The starting design is a nanobody of 112 residues that lies across the strands and neighbouring loops of its target, a DUF6438 domain-containing protein from Bacteroidota.

Target sequence: MKPTLYILLLILFSVSACKTQEKTQDTAVKEDTTIPKETEITQQTDPTPVKESLFITMERTPCLGMCPSYVIWIYNTGRVEYEGRTFAKKEGKHTKTLSKDAMDEITNMIKEIDFFNLEDKYDAQVTDIPSCIISVNLDGKKKKILDRYEGPKTLRNLEKLIDHHVIDDELIKVEE

Starting nanobody: EVQLVESGGGLVQAGGSLRLSCVASGITLEDALMAWYRQPPGNERDWVATIFLDVTAYADSVKGRFTVSRDNAKNTLYLQMNSLEPEDTATYYCWDTESRIWGQGTLVTVSS

Co-folded model of the target and the binder:
Amino acid sequence: MKPTLYILLLILFSVSACKTQEKTQDTAVKEDTTIPKETEITQQTDPTPVKESLFITMERTPCLGMCPSYVIWIYNTGRVEYEGRTFAKKEGKHTKTLSKDAMDEITNMIKEIDFFNLEDKYDAQVTDIPSCIISVNLDGKKKKILDRYEGPKTLRNLEKLIDHHVIDDELIKVEE
Amino acid sequence: EVQLVESGGGLVQAGGSLRLSCVASGITLEDALMAWYRQPPGNERDWVATIFLDVTAYADSVKGRFTVSRDNAKNTLYLQMNSLEPEDTATYYCWDTESRIWGQGTLVTVSS
């Protein structure tokens, strides 16, 4: 056994600075988007940080069949990040921006279904079926729900509404 | 600030086992949506496993061989890897799905 062969492969990978560089731009810095604005003395009343916070995370897990698996992040700005996994129609990382109308529709449904008063978990000991894990941050409240089995139809309607607004031909592939 | 620190990587022979750890600070793992990813040399990061509450999910390539778990008292996430194969060689990363924070990674090399 010769560990030197694996070391050479690792070195080559780490020298691929070009691939590491792709992360630089397509993704604006995650949450630390503090923009150090160089301002003249008259404009230094405050640094104006770009305040973006997570609104929704939704993960769909695999099943025994051909269930699409993916993660969706929606930020309060309407920015969407998407990661498609097994059987997802859009594979890999994508992004888009939701319209104000789409954001309002989703927000209104969260309120209409009384999301924050639902159960934390709708589950049963059943064979390998997919889960939908949905987290909402709205108006200072946070809640995560596991929806695997016999969740309310209203909750499923919210999950479908999110899918509808996010997963379409406007998703733009993020270059690595 | 969320910080995740992986450990437990190393060189192991095919067919062997290894347990990775991820110590978290700045979040409480008990109700966090956590994942393991891996990046094989020269490739993109691939999802390995997800854990939330008592639900776990796995990529097809590791199902039945890998087990994700956590110790809430130690705020530590684990990945037990059994029946390791050379294609499991990668840097393994702990991931908090909501904050999208990565750990620094721990290298696993599986020799044939």
């Amino acid at each position: 056994m010769k560990p030197t062969l694996y070391i050479l492969l690792l070195i080559l990978f780490s020298v691929s600075a070009c691939k590491t560089q792709e992360k630089t731009q397509d993704t604006a810095v995650k949450e630390d988007t503090t923009i150090p604005k160089e301002t003249e003395i008259t404009q230094q009343t405050d640094p104006t940080p770009v305040k973006e916070s997570l609104f929704i995370t939704m993960e769909r897990t695999p099943c025994l069949g051909m269930c699409p698996s993916y993660v969706i992040w929606i930020y309060n700005t309407g920015r969407v990040e998407y990661e498609g996994r097994t059987f997802a129609k859009k594979e890999g990382k994508h992004t888009k921006t939701l319209s104000k109308d789409a954001m309002d529709e989703i927000t209104n449904m969260i309120k209409e279904i009384d999301f924050f008063n639902l159960e934390d978990k709708y589950d049963a000991q059943v064979t390998d079926i997919p889960s939908c894990i949905i987290s909402v941050n709205l108006d200072g409240k946070k809640k995560k729900i596991l929806d695997r089995y016999e969740g309310p139809k209203t909750l499923r309607n919210l999950e479908k509404l999110i899918d509808h607004h996010v997963i379409d031909d406007e998703l733009i592939k993020v270059e690595e | 600030e969320v910080q995740l620190v992986e450990s437990g990587g190393g060189l192991v022979q095919a067919g062997g086992s290894l347990r990775l750890s991820c110590v978290a600070s700045g979040i409480t793992l008990e109700d966090a949506l956590m994942a393991w990813y891996r990046q094989p040399p020269g490739n993109e990061r691939d999802w390995v496993a997800t854990i939330f509450l008592d639900v776990t999910a796995y990529a097809d390539s590791v199902k039945g061989r890998f087990t994700v778990s956590r110790d809430n008292a130690k705020n530590t996430l684990y990945l037990q890897m059994n029946s390791l194969e050379p294609e499991d060689t990668a840097t393994y990363y702990c991931w908090d799905t909501e904050s999208r924070i990565w750990g620094q990674g721990t290298l696993v090399t599986v020799s044939s």

Residues are numbered sequentially along each chain, not by an antibody scheme. The nanobody's L33 in CDR1, with F52 and V55 in CDR2, covers a hydrophobic patch around target I133 and L146. From CDR3, E98 pairs with target K144, while T97 and R100 rest on target W73. The framework takes part too, with Y37 hydrogen bonding to target E83 and R85, and W47 lying against target P62 and R85. All structures and effects on binding described here come from computation rather than experiment.

The first mutant changes T to A at position 50 in CDR2, where the threonine touches target E59 and hydrogen bonds to it. The mutation is predicted to be strongly deleterious, and the starting design stays. No reliable placement emerges for the mutant. Alanine has no hydroxyl, so it plausibly leaves the target carboxylate covered but short of a partner.

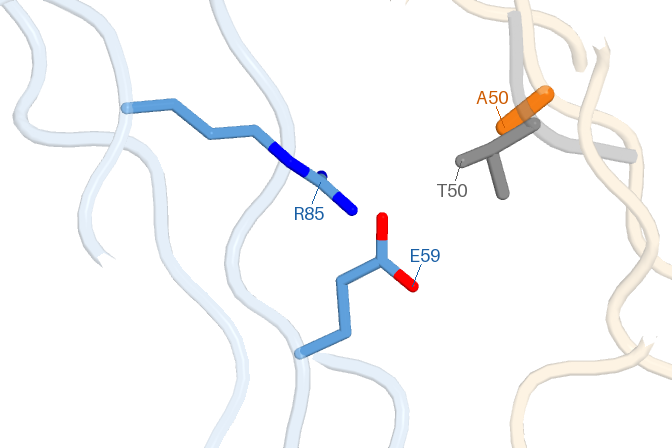
T to A at position 50 beside target E59 and R85, with the old side chain gray, the new one orange and target residues blue. These views use one predicted model apiece and draw its polar contacts as dashes; some don't hold up in repeat predictions, and the text doesn't count them.

The next mutant combines V to H at position 55 with Y to I at position 58. V55 rests on target L146, and Y58 only grazes target P62. The modelled interaction gets stronger, and both mutations are carried forward. H55 keeps the L146 contact and adds packing and a hydrogen bond with target S131, while I58 remains peripheral. The contacts point toward the histidine, although neither mutation is tested alone.

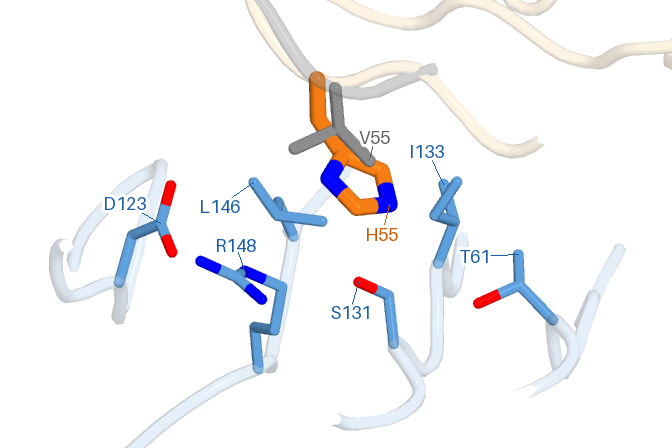
V to H at position 55, with target S131, I133 and L146.

H to G at position 55 is then paired with I to Y at position 58, removing the ring that meets target S131 and L146 and restoring tyrosine near target P62. By the model, this mutant is much less likely to bind, and its position on the target is uncertain. Since the starting design accommodates Y58, glycine is the likely cause, offering no side chain and perhaps loosening the loop.

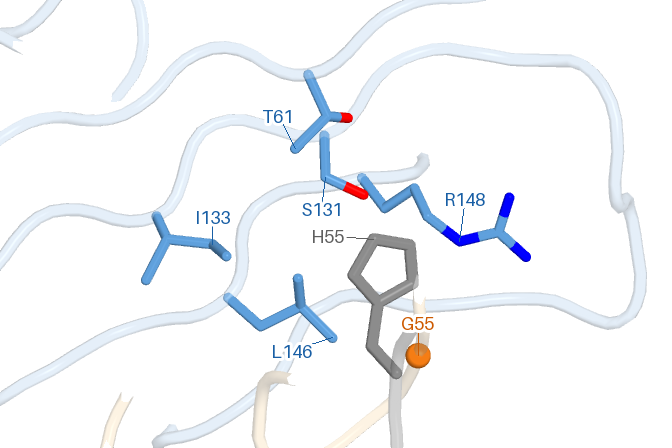
H to G at position 55, overlaid on the earlier pose near target S131 and L146.

Another mutant changes F to D at position 52, whose ring lies against target I133, K144 and L146. It is expected to be a far weaker binder, and no dependable complex is obtained. Aspartate might in principle pair with the lysine, but it probably cannot replace a broad nonpolar surface, and burying its charge beside aliphatic residues is costly.

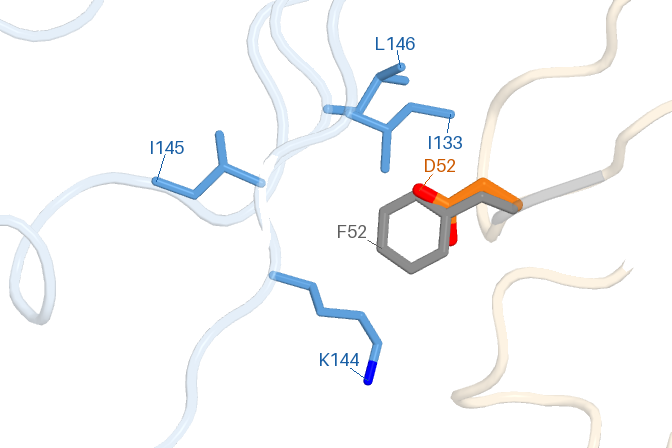
F to D at position 52, overlaid on the earlier pose near target I133, K144 and L146.

H to Y at position 55 exchanges the ring touching target S131 and L146 for a larger one. This is predicted to boost binding, and the mutant becomes the best design so far. Y55 hydrogen bonds to target T61 and S131 and packs against both, as well as target I133, L146 and R148. Tyrosine seems suited to this mixed site, its ring covering nonpolar surface while its hydroxyl reaches polar groups.

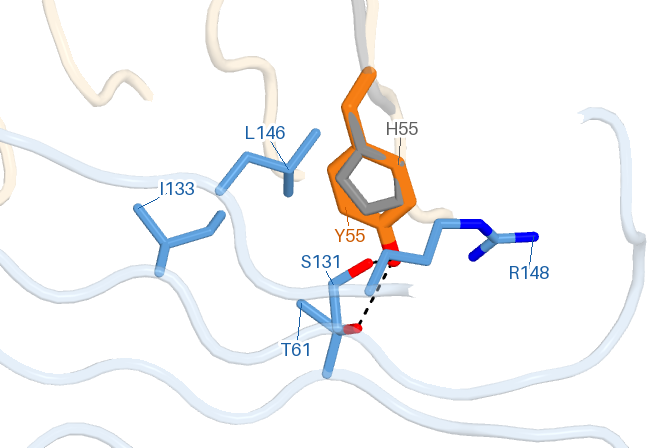
H to Y at position 55, among target T61, S131, I133, L146 and R148.

Next come D to Y at position 54 and Y to T at position 55. D54 forms a salt bridge with target K121, close to the like-charged target D123, and Y55 spans the site around target S131. The pair is predicted to diminish binding sharply, with no well-defined complex. Losing the salt bridge, the ring or both may outweigh any relief of repulsion.

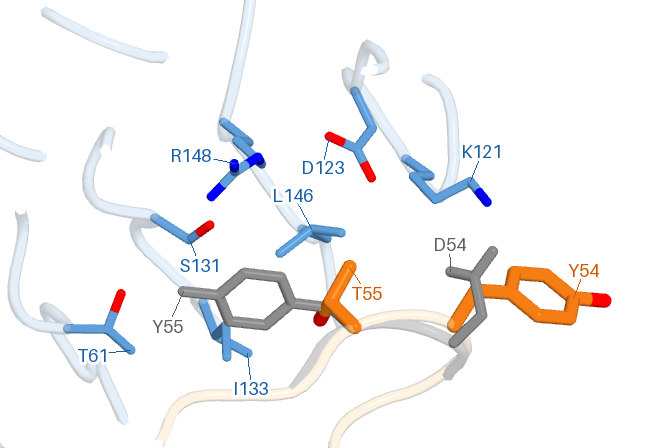
D to Y at position 54 and Y to T at position 55, overlaid on the earlier pose near target K121, D123 and S131.

L to I at position 33 moves the branch point of a side chain that touches target I133. The change is predicted to be neutral and is not kept. I33 still meets I133 and also reaches target K144, suggesting that either aliphatic shape serves here.

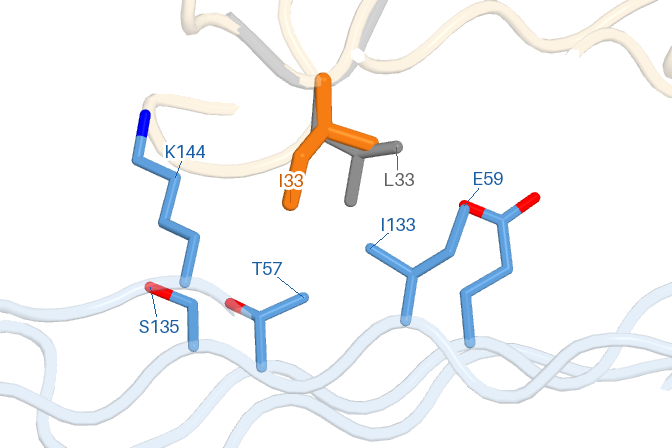
L to I at position 33, with target E59, I133 and K144.

The following mutant joins Y to H at position 55 with E to W at position 98. Y55 lies against target T61 and S131, while E98 touches target L54, hydrogen bonds to S135 and forms salt bridges with K142 and K144. The modelled interaction gets far weaker, and the placement becomes unreliable. An earlier design differs only in having E98 and does settle on the target, which implicates tryptophan, probably through its bulk and lack of charge.

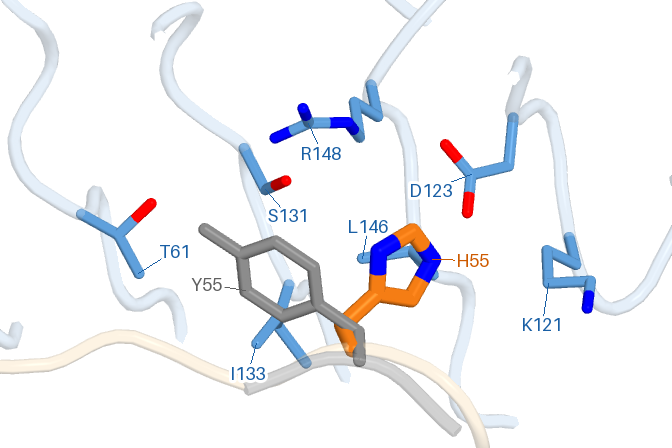
Y to H at position 55, overlaid on the earlier pose near target T61, S131 and L146.

L to N at position 33 and Y to L at position 55 alter residues that both touch target I133. Together they are predicted to be highly deleterious, and no trustworthy arrangement is found. Asparagine brings a polar amide to a nonpolar contact, and leucine cannot make tyrosine's hydrogen bonds, so either could be responsible.

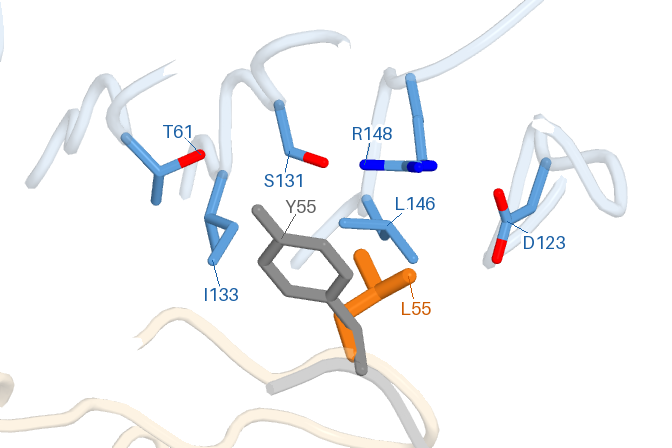
Y to L at position 55, overlaid on the earlier pose near target S131, I133 and L146.

Y to N at position 55, made alone, puts a small amide in place of the ring that reaches target T61, S131, I133, L146 and R148. A much weaker binder is expected. N55 retains only the S131 hydrogen bond and the L146 contact. Elsewhere, nanobody W95 leaves target W73, and nanobody R100 loses a salt bridge to target E81. Bonding to the serine apparently cannot substitute for filling the site.

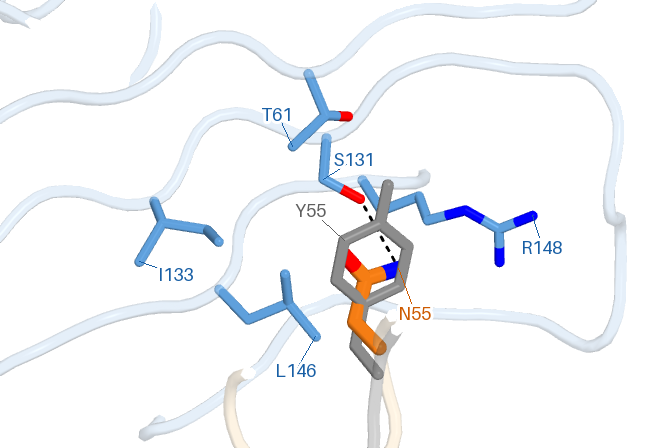
Y to N at position 55, with target T61, S131 and L146.

Another combination is L to I at position 33, beside target I133, with Y to D at position 55, where the ring extends to target R148. The mutant is less likely to bind, by the model, though the drop is smaller than with asparagine. I33 again adds target K144. D55 keeps target S131 and L146 and forms a salt bridge with R148, but sits near the like charge of target D123. The same W95 and R100 interactions disappear. As the isoleucine alone is neutral, aspartate probably causes the decline, with its salt bridge partly compensating for the ring.

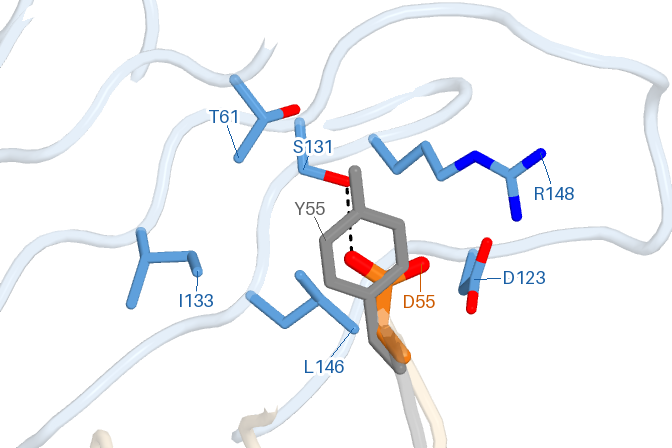
Y to D at position 55, with target D123, S131 and R148.

L to M at position 33 and Y to Q at position 55 put flexible chains in place of those covering target I133 and its surroundings. The pair is predicted to diminish binding greatly and gives no clear binding geometry. Loss of the aromatic ring would fit the other results at position 55, but methionine's share is unknown.

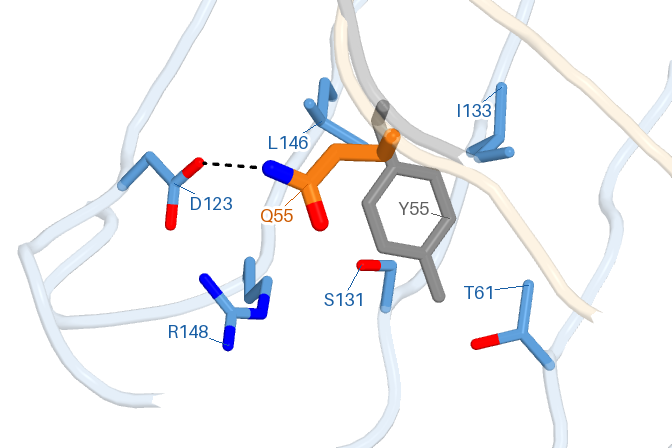
Y to Q at position 55, overlaid on the earlier pose near target S131, I133 and L146.

In CDR1, D to W at position 31 accompanies A to D at position 32. D31 makes a backbone hydrogen bond to target K144, which A32 just brushes. The model makes this mutant far less likely to bind and cannot place it with confidence. Added bulk or a relocated charge might disturb the loop, but the effects cannot be separated.

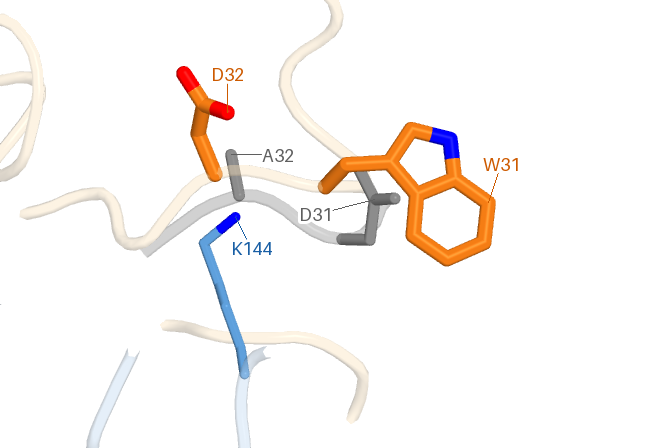
D to W at position 31 and A to D at position 32, beside target K144.

F to V at position 52 is tried with E to I at position 98. Both original residues meet target K144, the phenylalanine through packing and the glutamate through a salt bridge. The predicted effect is severely deleterious, leaving the complex unresolved. Valine probably covers less of the hydrophobic patch, and isoleucine offers the target lysines no countercharge.

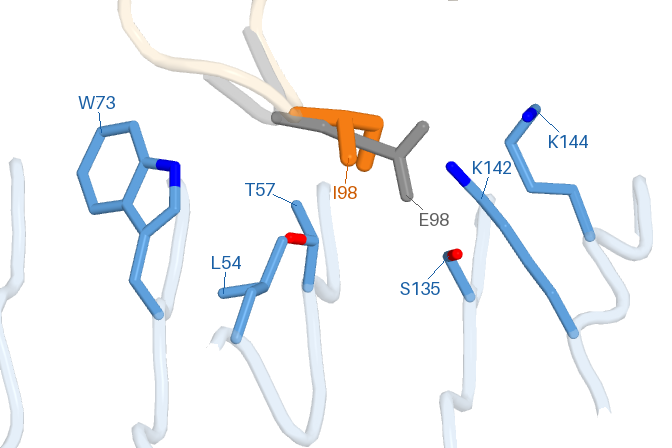
E to I at position 98, overlaid on the earlier pose near target S135, K142 and K144.

L to N at position 33 returns alongside E to D at position 98, changing the contact with target I133 and shortening the acid that reaches target S135, K142 and K144. The modelled interaction becomes much weaker, with no convincing fit. Keeping the charge is not enough in this pair, although the asparagine could account for the loss as readily as the shorter reach.

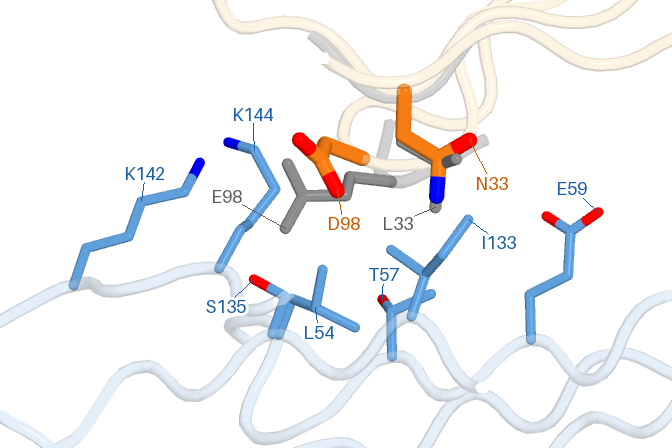
L to N at position 33 and E to D at position 98, overlaid on the earlier pose near target I133, K142 and K144.

A to T at position 32 enlarges a residue that scarcely meets target K144. This mutant is expected to be a far weaker binder. T32 makes the same glancing contact, so the contacts do not explain the result. One possibility is that the loop's shape requires a small residue here.

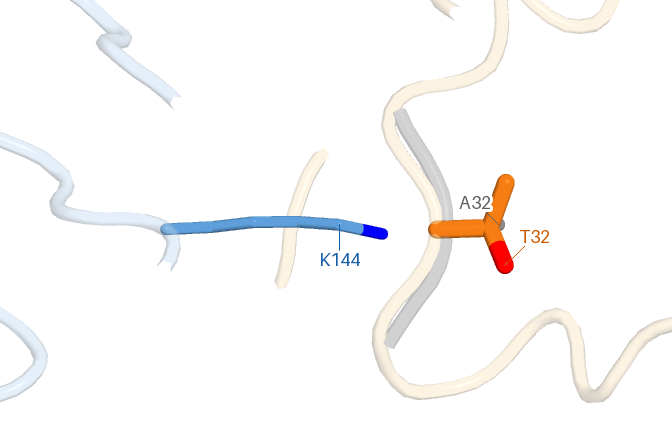
A to T at position 32, beside target K144.

D to T at position 31 is combined with S to R at position 99. D31 has its backbone hydrogen bond to target K144, whereas S99 has no lasting contact with the target. The pair is predicted to be beneficial, and both are kept. T31 preserves the backbone bond, R99 finds no steady partner, and the W95 packing and R100 salt bridge are lost. These contacts do not account for the gain, and neither mutation can be credited alone.

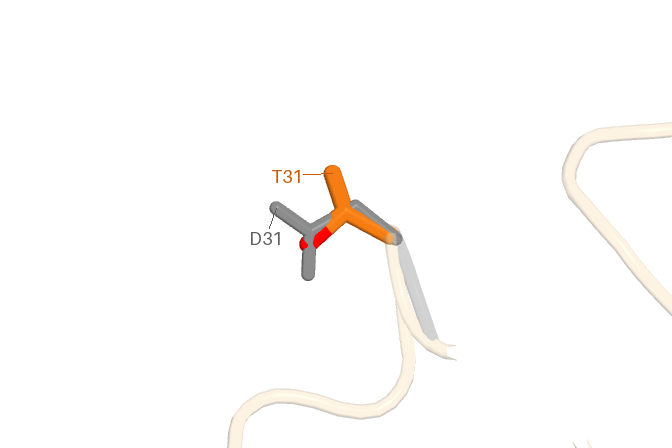
D to T at position 31, with no target residue near enough to be drawn.

This mutant is the best design overall, with a confidently modelled interface, and is expected to be a far stronger binder than the starting nanobody. It carries D to T at position 31, V to Y at position 55, Y to I at position 58 and S to R at position 99.

Final nanobody: EVQLVESGGGLVQAGGSLRLSCVASGITLETALMAWYRQPPGNERDWVATIFLDYTAIADSVKGRFTVSRDNAKNTLYLQMNSLEPEDTATYYCWDTERRIWGQGTLVTVSS

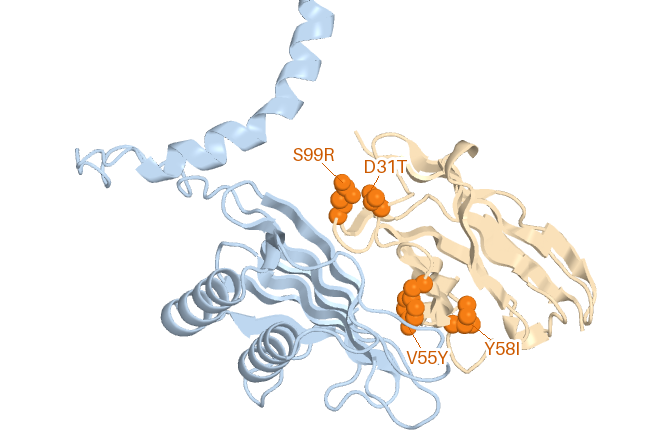
The whole final complex, with the target pale blue, the nanobody pale orange and side chains that differ from the start as orange spheres.

The predictions favor a binder that covers the target's I133 and L146 patch while satisfying the polar groups around it. Tyrosine is the best residue tried at nanobody position 55, combining broad packing with hydrogen bonds to target T61 and S131. Beside it, the preferred residues are a large nonpolar one such as phenylalanine at 52, leucine or isoleucine at 33, and threonine at 50 to bond with target E59. Glutamate at 98 appears to suit target S135 and K144, although it is only ever changed alongside another residue. Nanobody Y37, W47, T97 and R100 complete the modelled interface but remain untested. The predictions argue against shrinking position 55, putting an acid at 52, removing the hydroxyl at 50, making 98 hydrophobic, or enlarging the alanine at 32, however little it touches the target.